A lone glutamate sat on a strand amid threonines, the only charged residue in the patch that this nanobody was modelled against. It belonged to an endospore appendages core domain-containing protein from Bacillaceae. Every structure here was a prediction, and it was computation, not experiment, that decided whether a swap strengthened binding, weakened it or left it alone.

The target sequence was: MCCNNSNCAPQAQLFQECISGNFLGTGTIVTVWSAAAGQYSQGTFSLFNSASSATNATGTINGATEIIAAPGSTVSQSVSTPTAFAITAATGDNGTYCITLYKRVLA

The starting nanobody was: EVQLVESGGGLVQPGGSLTLSCAASGFTSSSNSLAWYRQAPGKKRELVAYIRTSGSTSYMKSVKGRFTISRDNAKNSVYLQMNSLRAEDTAVYYCAAVLLSEARTYWGQGTLVTVSS

The two are predicted to dock like this:
């Protein structure tokens, strides 16, 4: 760590990462993102289920919290310490997801 | 090890009712969702009903209002009450457990439901 007269400590910076993708339902739960505990401090998970889907899509955050999107709807939920996101949708149902993640990195 | 055993399938006349049962073992967590799927000959396996850890349910359109999924967490069991049965409901019905922490689906062996006069 370089020490000068005014600022010897590294400054924490907040980095935002965005991960997005499409899903095509297989009828089973599918993990679309995972990370080790502590890599991210916060995350917001958005699930959009296409209006062409026949049934609700379910998102699972951190292997526990479920969010439910009806056809044509978007649902979002924020959590601390995000570690995983998975999607369950009936065969042939489809949509998109967006994961916004935040972490603090020392300069 | 996770095991799922279906029962209650059989032959029933159109307009009749049938209750399917599924006993699950090998996991003790309430962090699972339970579901019923069906597969008719020559068709893809399709999700019929899904019950989440919260108790929230989802149904395929063709069965909504006729079928009811329920769960008994004390017995680790899931049920499908099927009313107003039609010939199109004829299929092998599979119980499934979705273990959320594993992001994995476990399947039963299936029970045949035949709706014919």
């Amino acid at each position: 760590m370089c020490c000068n007269n005014s600022n010897c400590a590294p400054q924490a910076q907040l980095f935002q990462e965005c991960i997005s993708g499409n899903f095509l339902g297989t009828g089973t739960i599918v993990t679309v993102w995972s990370a080790a505990a502590g890599q991210y401090s916060q995350g917001t998970f958005s699930l959009f289920n296409s209006a062409s889907s026949a049934t609700n899509a379910t998102g699972t955050i951190n292997g526990a919290t479920e969010i439910i999107a009806a056809p044509g709807s978007t649902v979002s939920q924020s959590v601390s310490t995000p570690t995983a996101f998975a999607i369950t949708a009936a065969t042939g149902d489809n949509g998109t997801y967006c994961i916004t993640l935040y972490k603090r990195v020392l300069a | 090890e996770v095991q799922l055993v279906e029962s209650g399938g059989g032959l029933v006349q159109p307009g009749g009712s049938l209750t399917l049962s599924c006993a699950a073992s090998g996991f003790t967590s309430s962090s699972n969702s339970l579901a019923w799927y069906r597969q008719a000959p020559g068709k893809k396996r399709e999700l019929v009903a899904y019950i989440r850890t919260s108790g929230s349910t989802s149904y395929m359109k063709s069965v909504k209002g006729r079928f009811t999924i329920s769960r008994d967490n004390a017995k680790n069991s899931v049920y499908l009450q099927m009313n107003s049965l039609r010939a199109e409901d004829t299929a092998v019905y599979y119980c499934a457990a979705v273990l959320l922490s594993e992001a994995r689906t476990y399947w039963g062996q299936g029970t045949l439901v035949t709706v014919s006069s």

Residues were numbered straight along each chain, without an antibody numbering scheme, which made that glutamate Glu66. At the start, the binder's Ser33 in CDR1 and Thr53 in CDR2 were hydrogen-bonded to it, while Arg52 in CDR2 and Leu100 in CDR3 lay against it. To one side, binder Ser58 bonded to target Asn56. Elsewhere, the target loop from Gly27 to Ile29 met CDR3 and the framework residues Tyr37 and Trp107. Each mutant was compared with the working design, meaning the best sequence up to that point.

The first mutant was S101N, and its predicted binding was far weaker. Ser101 in CDR3 had made a backbone-to-backbone hydrogen bond with target Gly63. Asparagine could in principle have kept such a bond, yet the mutant could not be placed reliably on the target. The contacts did not explain so large a loss.

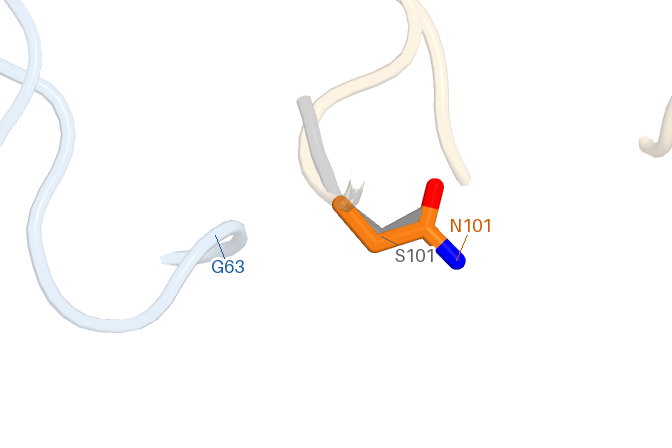
S101N laid onto the earlier design's pose near target Gly63, with the old side chain in gray, the new one in orange and the target in blue. In every panel, a dashed line is a polar contact in that particular model; a bond that most other predictions lack is treated as absent in the text.

Next door, L100A was computed to be highly unfavorable. The binder's leucine had rested against target Thr60, Gly63, Ala64 and Glu66, and with alanine no dependable complex emerged. A methyl group probably could not reach the surface that the longer, branched side chain had covered.

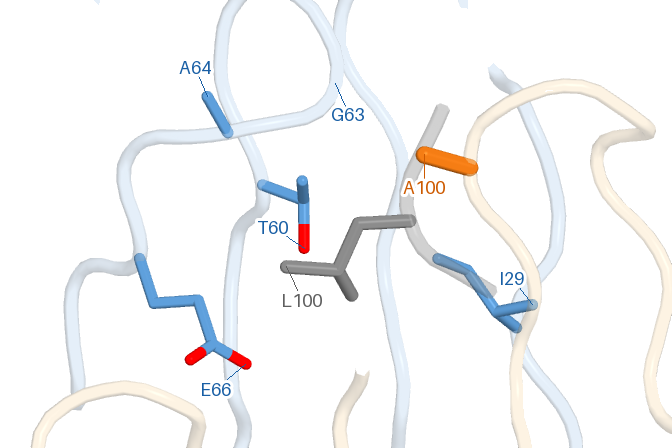
L100A laid onto the earlier pose, with target Ile29, Thr60, Gly63, Ala64 and Glu66.

With S56W+L100K, the modelled interaction got much weaker. Binder Ser56 in CDR2 had only grazed target Ile68, whereas Leu100 had been well seated beside Glu66. Lysine offered a positive charge near that glutamate, but the mutant found no convincing orientation. The bulky tryptophan, the loss of leucine or both could have been responsible.

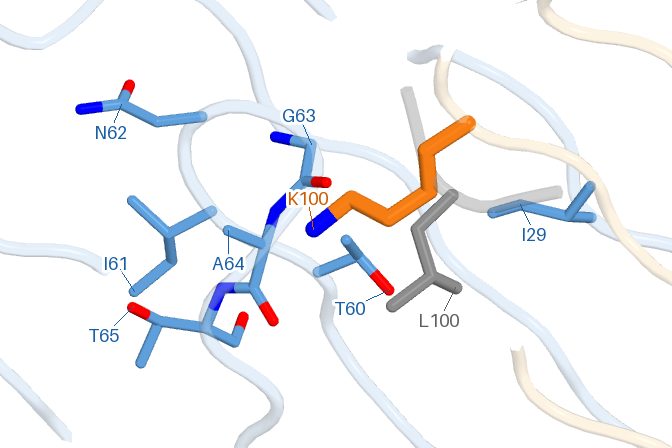
L100K laid onto the earlier pose, with target Ile29 and the stretch from Thr60 to Thr65.

S54H+Y59H was far less likely to bind, by the model. Neither Ser54 nor Tyr59, both in the binder's CDR2, had been in steady touch with the target, so no lost side-chain contact explained why the placement became uncertain. An effect on the shape of CDR2 was one possibility.

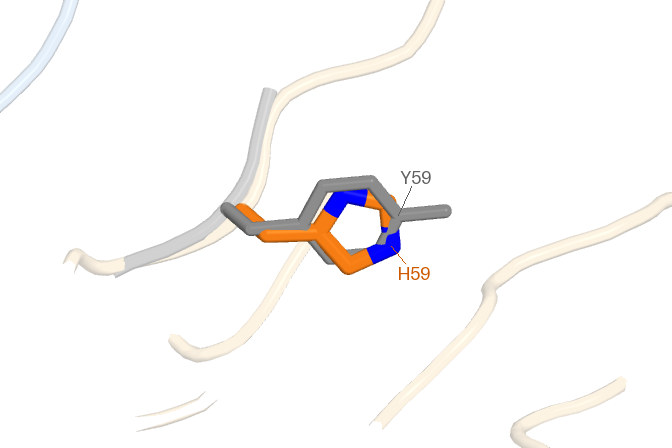
Y59H laid onto the earlier pose, with no target residue near enough to be drawn.

Then came S58Q+S101R, for which predicted binding was far stronger. Binder Ser58 had simply hydrogen-bonded to target Asn56; the longer glutamine bonded to both its side chain and its backbone, and also lay against it. In CDR3, Arg101 gave up the backbone bond to target Gly63 and merely brushed that residue. Binder Ser33 also lost its bond to Glu66, and Leu100 drew away from Gly63 and Ala64. The fuller grip on Asn56 was a plausible contributor, but this mutant could not divide the credit. Both swaps entered the working design.

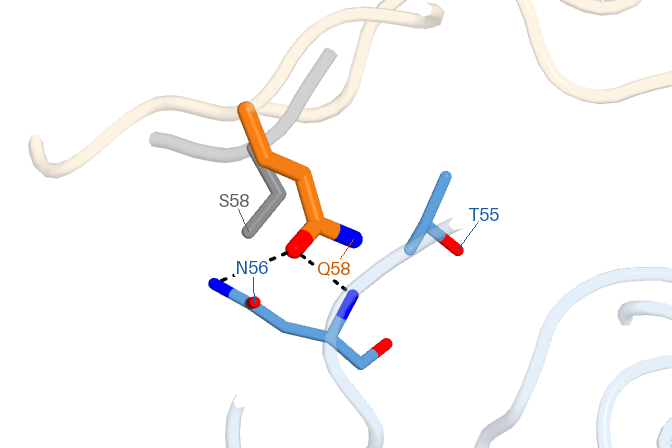
S58Q beside target Thr55 and Asn56.

At the same CDR2 position, Q58D was computed to be favorable. Aspartate still lay against target Asn56 and hydrogen-bonded to it, although glutamine's bond to the backbone was absent in this structure. The gain therefore did not come from added contacts. Perhaps a shorter side chain with a charged acceptor served the asparagine well while giving up less freedom of movement. Asp58 was carried forward.

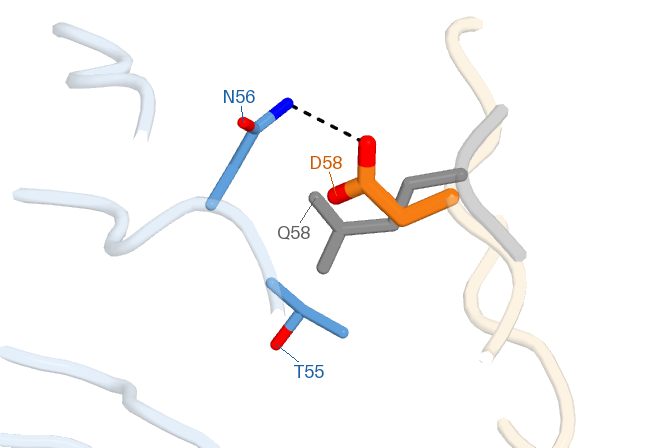
Q58D beside target Thr55 and Asn56.

The D58A mutant was expected to be a much weaker binder. Alanine had no side-chain group to replace aspartate's hydrogen bond with target Asn56, and less surface to lay against it. No reliable complex was found, suggesting that this polar contact helped to anchor the nanobody.

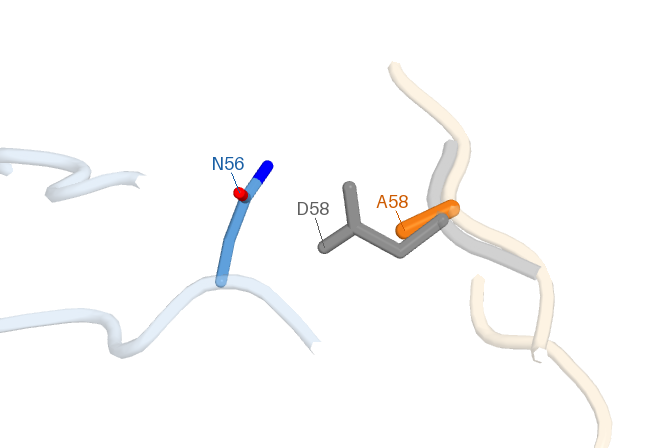
D58A laid onto the earlier pose, next to target Asn56.

Back in CDR3, R101N made the modelled interaction much weaker. Where arginine had hardly met target Gly63, asparagine restored the backbone-to-backbone bond. Binder Tyr37 also regained a bond to the backbone of target Gly27, and binder Ala103 settled against Ile29. These gains left the loss unexplained, but the comparison did show that arginine was preferred here despite its faint contact.

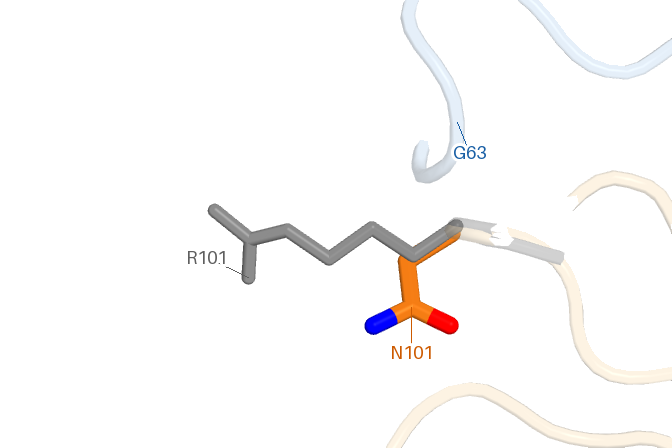
R101N near target Gly63.

For D58R, predicted binding was far weaker. The compact acceptor facing target Asn56 became a long, positively charged donor, and the nanobody no longer had a trustworthy placement. Together with the alanine result, this suggested that binder position 58 needed a polar side chain able to accept a hydrogen bond, as serine, glutamine and aspartate all could.

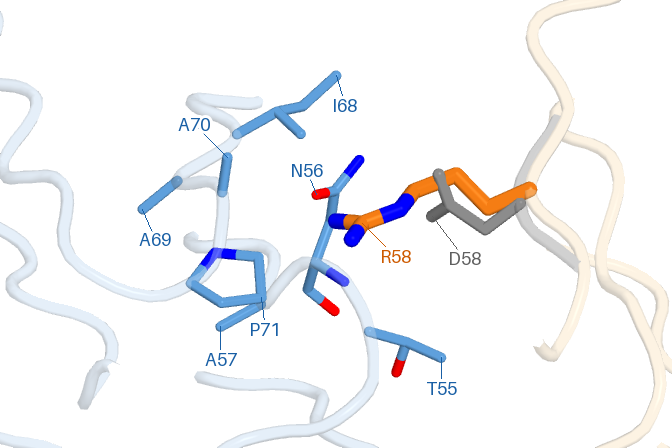
D58R laid onto the earlier pose, with target Thr55 to Ala57 and Ile68 to Pro71.

L100R was computed to be unfavorable. Like leucine, the arginine lay against target Thr60 and Glu66, and it added a salt bridge to Glu66 and a hydrogen bond to the backbone of Ala64. Binder Tyr37 regained its bond to Gly27 as well. The cost of fitting in a longer side chain and stripping water from its charge may have outweighed the new bonds.

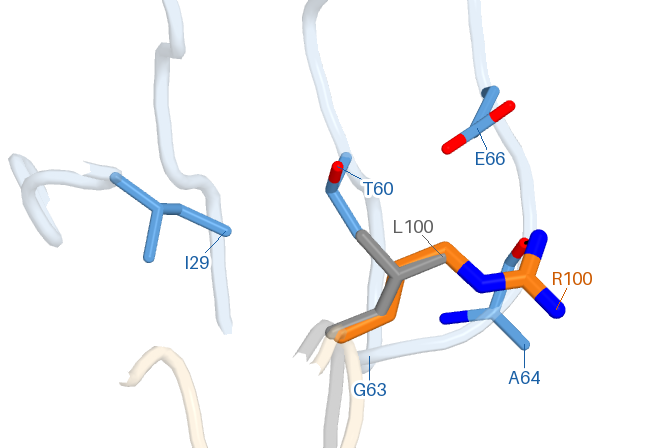
L100R among target Ile29, Thr60, Gly63, Ala64 and Glu66.

L100N left predicted binding about the same. Asparagine stayed against target Thr60 and exchanged leucine's packing on Glu66 for a hydrogen bond. The two side chains were similar in length and branching, so fit seemed to matter more here than hydrophobicity alone. The working design kept Leu100.

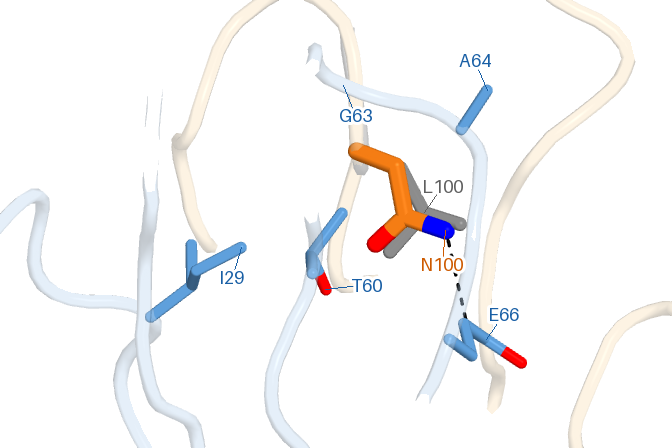
L100N among target Ile29, Thr60, Gly63, Ala64 and Glu66.

In CDR1, S33Y gave a mutant that was much less likely to bind, by the model. Ser33 was only in glancing contact with target Glu66 in the working design, and with tyrosine the complex could not be modelled with confidence. There was probably too little room for a ring so close to the glutamate.

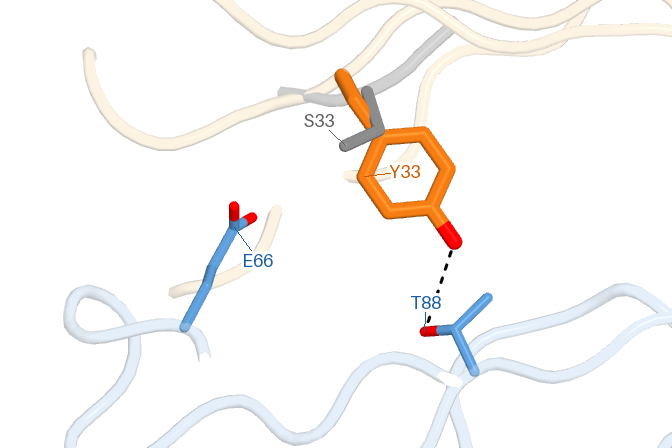
S33Y laid onto the earlier pose, with target Glu66 and Thr88.

The modelled interaction got weaker with R101Y. Tyrosine replaced arginine's light touch on target Gly63 with the backbone-to-backbone bond, and binder Arg52 gained packing against Glu66. As with asparagine, recovering the Gly63 bond went along with a poorer prediction. Arginine's advantage may have lain in charge or loop shape, since direct contacts did not account for it.

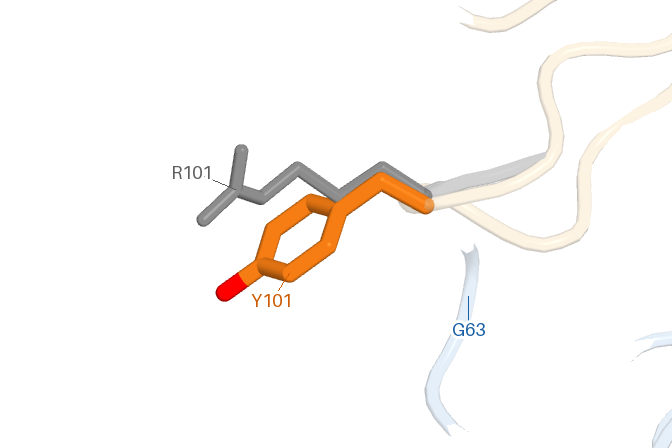
R101Y near target Gly63.

S33W+T105V was computed to be strongly unfavorable. Tryptophan reached much further than serine, spreading over target Thr58, Glu66 and Thr88 and hydrogen-bonding to Glu66. In CDR3, Val105 still lay on target Thr28 but lacked the hydroxyl of threonine, and the bond to the backbone of Ile29 disappeared.

The nanobody also shifted. Its Leu47 left target Ala90, Tyr50 left Thr88 and Leu100 moved from Glu66 to Gly63, while Tyr37 picked up Gly27 and Arg52 picked up Glu66. Tryptophan may have made room for itself at its neighbors' expense, in keeping with S33Y, though the valine could have shared the blame.

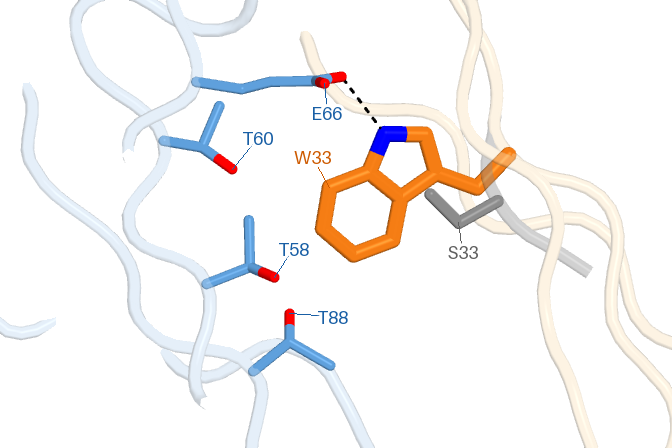
S33W with target Thr58, Thr60, Glu66 and Thr88.

With L100F, the nanobody was expected to be a far weaker binder. Phenylalanine kept leucine's contacts with target Thr60 and Glu66 and extended to Gly63. Binder Ser33 and Arg52 gained contacts with Glu66, and Tyr37 with Gly27. Nothing in those contacts explained the drop, although a rigid ring might have fitted poorly in a space that suited leucine and asparagine.

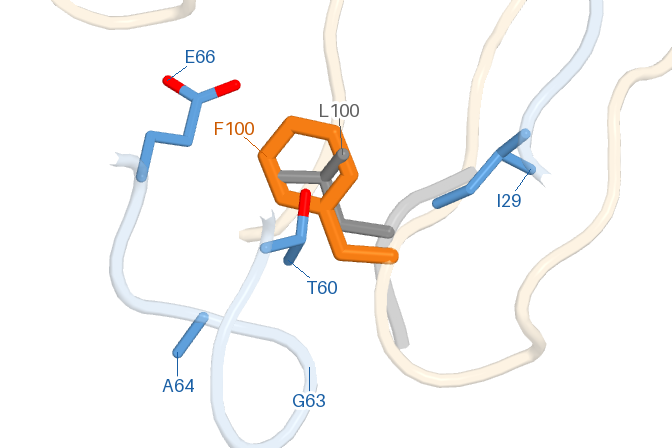
L100F among target Ile29, Thr60, Gly63, Ala64 and Glu66.

In CDR2, R52Y made predicted binding stronger. Arginine had hydrogen-bonded to target Thr58 and leaned on Ile68. Tyrosine gave up that bond and lay across Thr58, Glu66 and Ile68. Around it, binder Ser33 recovered its hydrogen bond to Glu66, and Thr53 bonded to the glutamate through both backbone and side chain. The flat ring probably matched the face of these strands and let its neighbors settle around Glu66. Tyr52 joined the working design.

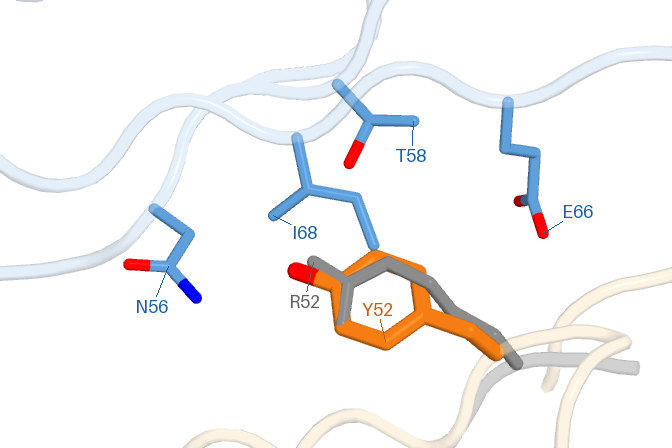
R52Y with target Asn56, Thr58, Glu66 and Ile68.

On that background, L100F+R104Y was less likely to bind, by the model. Leu100 had by now been touching target Thr60, Ala64 and Glu66, and phenylalanine again added Gly63. Position 104 in CDR3 only skimmed target Ile29, whether as arginine or tyrosine. Binder Tyr52 gained a hydrogen bond to Asn56 but lost its packing on Thr58. The result agreed with the earlier phenylalanine mutant, although the two swaps were not separated here.

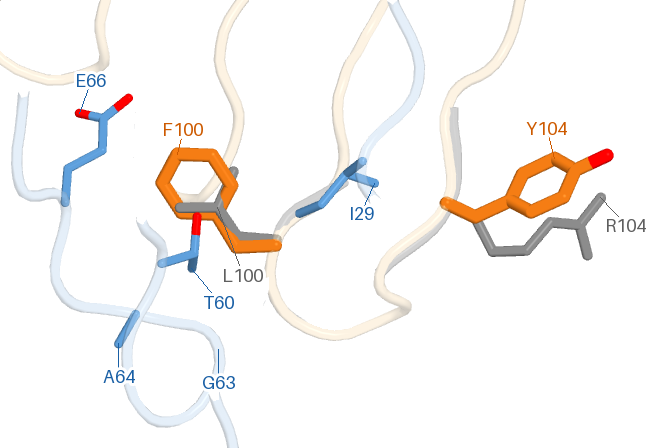
L100F+R104Y with target Ile29, Thr60, Gly63, Ala64 and Glu66.

T53V was computed to be roughly neutral. Replacing the hydroxyl of this CDR2 threonine with a methyl removed its side-chain hydrogen bond to target Glu66, while the backbone bond and the packing remained. The hydroxyl apparently contributed little on balance, and Thr53 stayed.

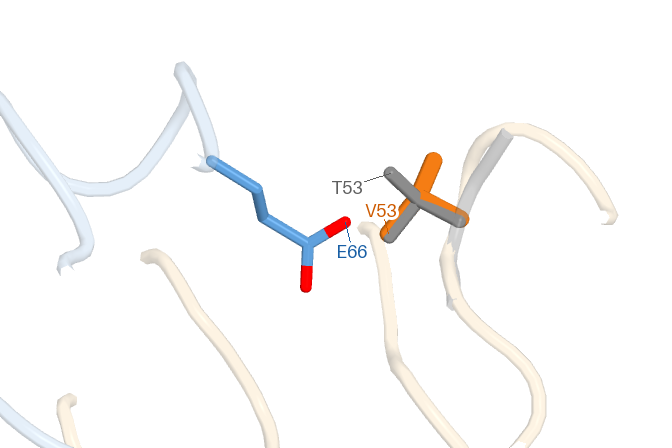
T53V beside target Glu66.

With T53K, the modelled interaction was essentially unchanged in strength. Lysine gave up threonine's contacts with target Glu66 and bonded to the backbone of Ala64, forming no salt bridge. Binder Tyr52 gained a hydrogen bond to target Thr58 but came off Glu66, and Leu100 came off Ala64. The gains and losses seemed to cancel, and the working design kept its threonine.

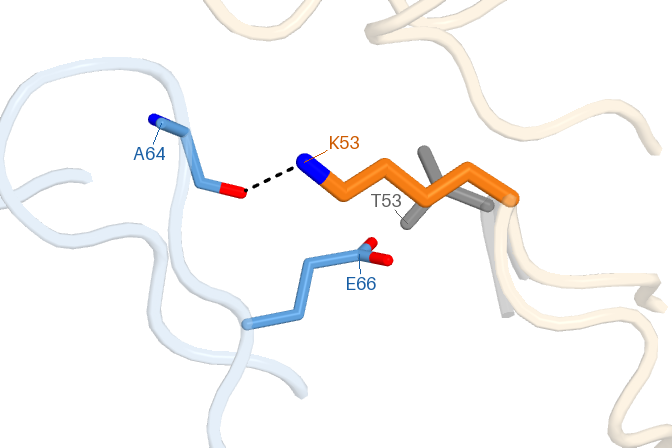
T53K with target Ala64 and Glu66.

The best design of the series was therefore the starting nanobody with R52Y+S58D+S101R. Its predicted binding was far stronger than that of the start, and its interface was modelled with confidence.

Its sequence was: EVQLVESGGGLVQPGGSLTLSCAASGFTSSSNSLAWYRQAPGKKRELVAYIYTSGSTDYMKSVKGRFTISRDNAKNSVYLQMNSLRAEDTAVYYCAAVLLREARTYWGQGTLVTVSS

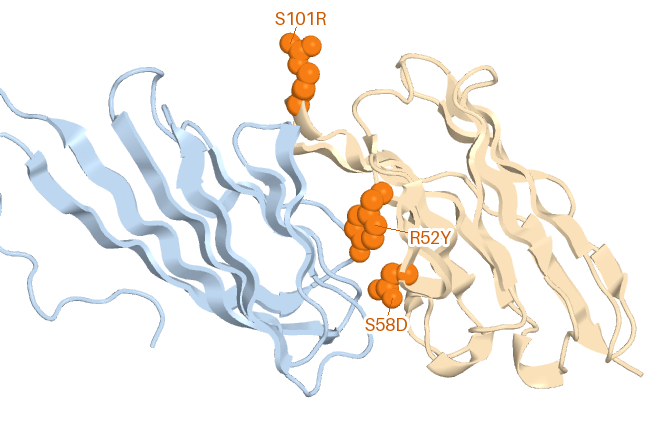
The whole final complex, with the target in pale blue, the binder in pale orange and the side chains that differ from the start as orange spheres.

So what did this target want from a binder? The predictions favored surrounding its Glu66 with well-fitting, uncharged side chains: a tyrosine at binder position 52 lying across target Thr58, Glu66 and Ile68, a small serine at 33, and a medium-sized leucine or asparagine at 100 against Thr60. Position 53 was forgiving, taking threonine, valine or lysine. At binder position 58 they favored a hydrogen-bond acceptor for target Asn56, best of all aspartate, which in the final model bonded to that residue's backbone. At 101 they preferred arginine to asparagine or tyrosine, for reasons the contacts did not reveal.

The rest of the modelled interface came from binder Tyr37, Val98, Thr105 and Trp107 on the target's Gly27 to Ile29 loop, with Arg45, Leu47 and Tyr50 reaching the stretch from Thr88 to Thr91, though none of these was tested alone. The predictions argued against a bulky ring at 33, alanine or arginine at 58, and alanine, phenylalanine or arginine at 100. They also argued against trusting a new contact for its own sake: even a salt bridge to the site's only glutamate came with weaker predicted binding.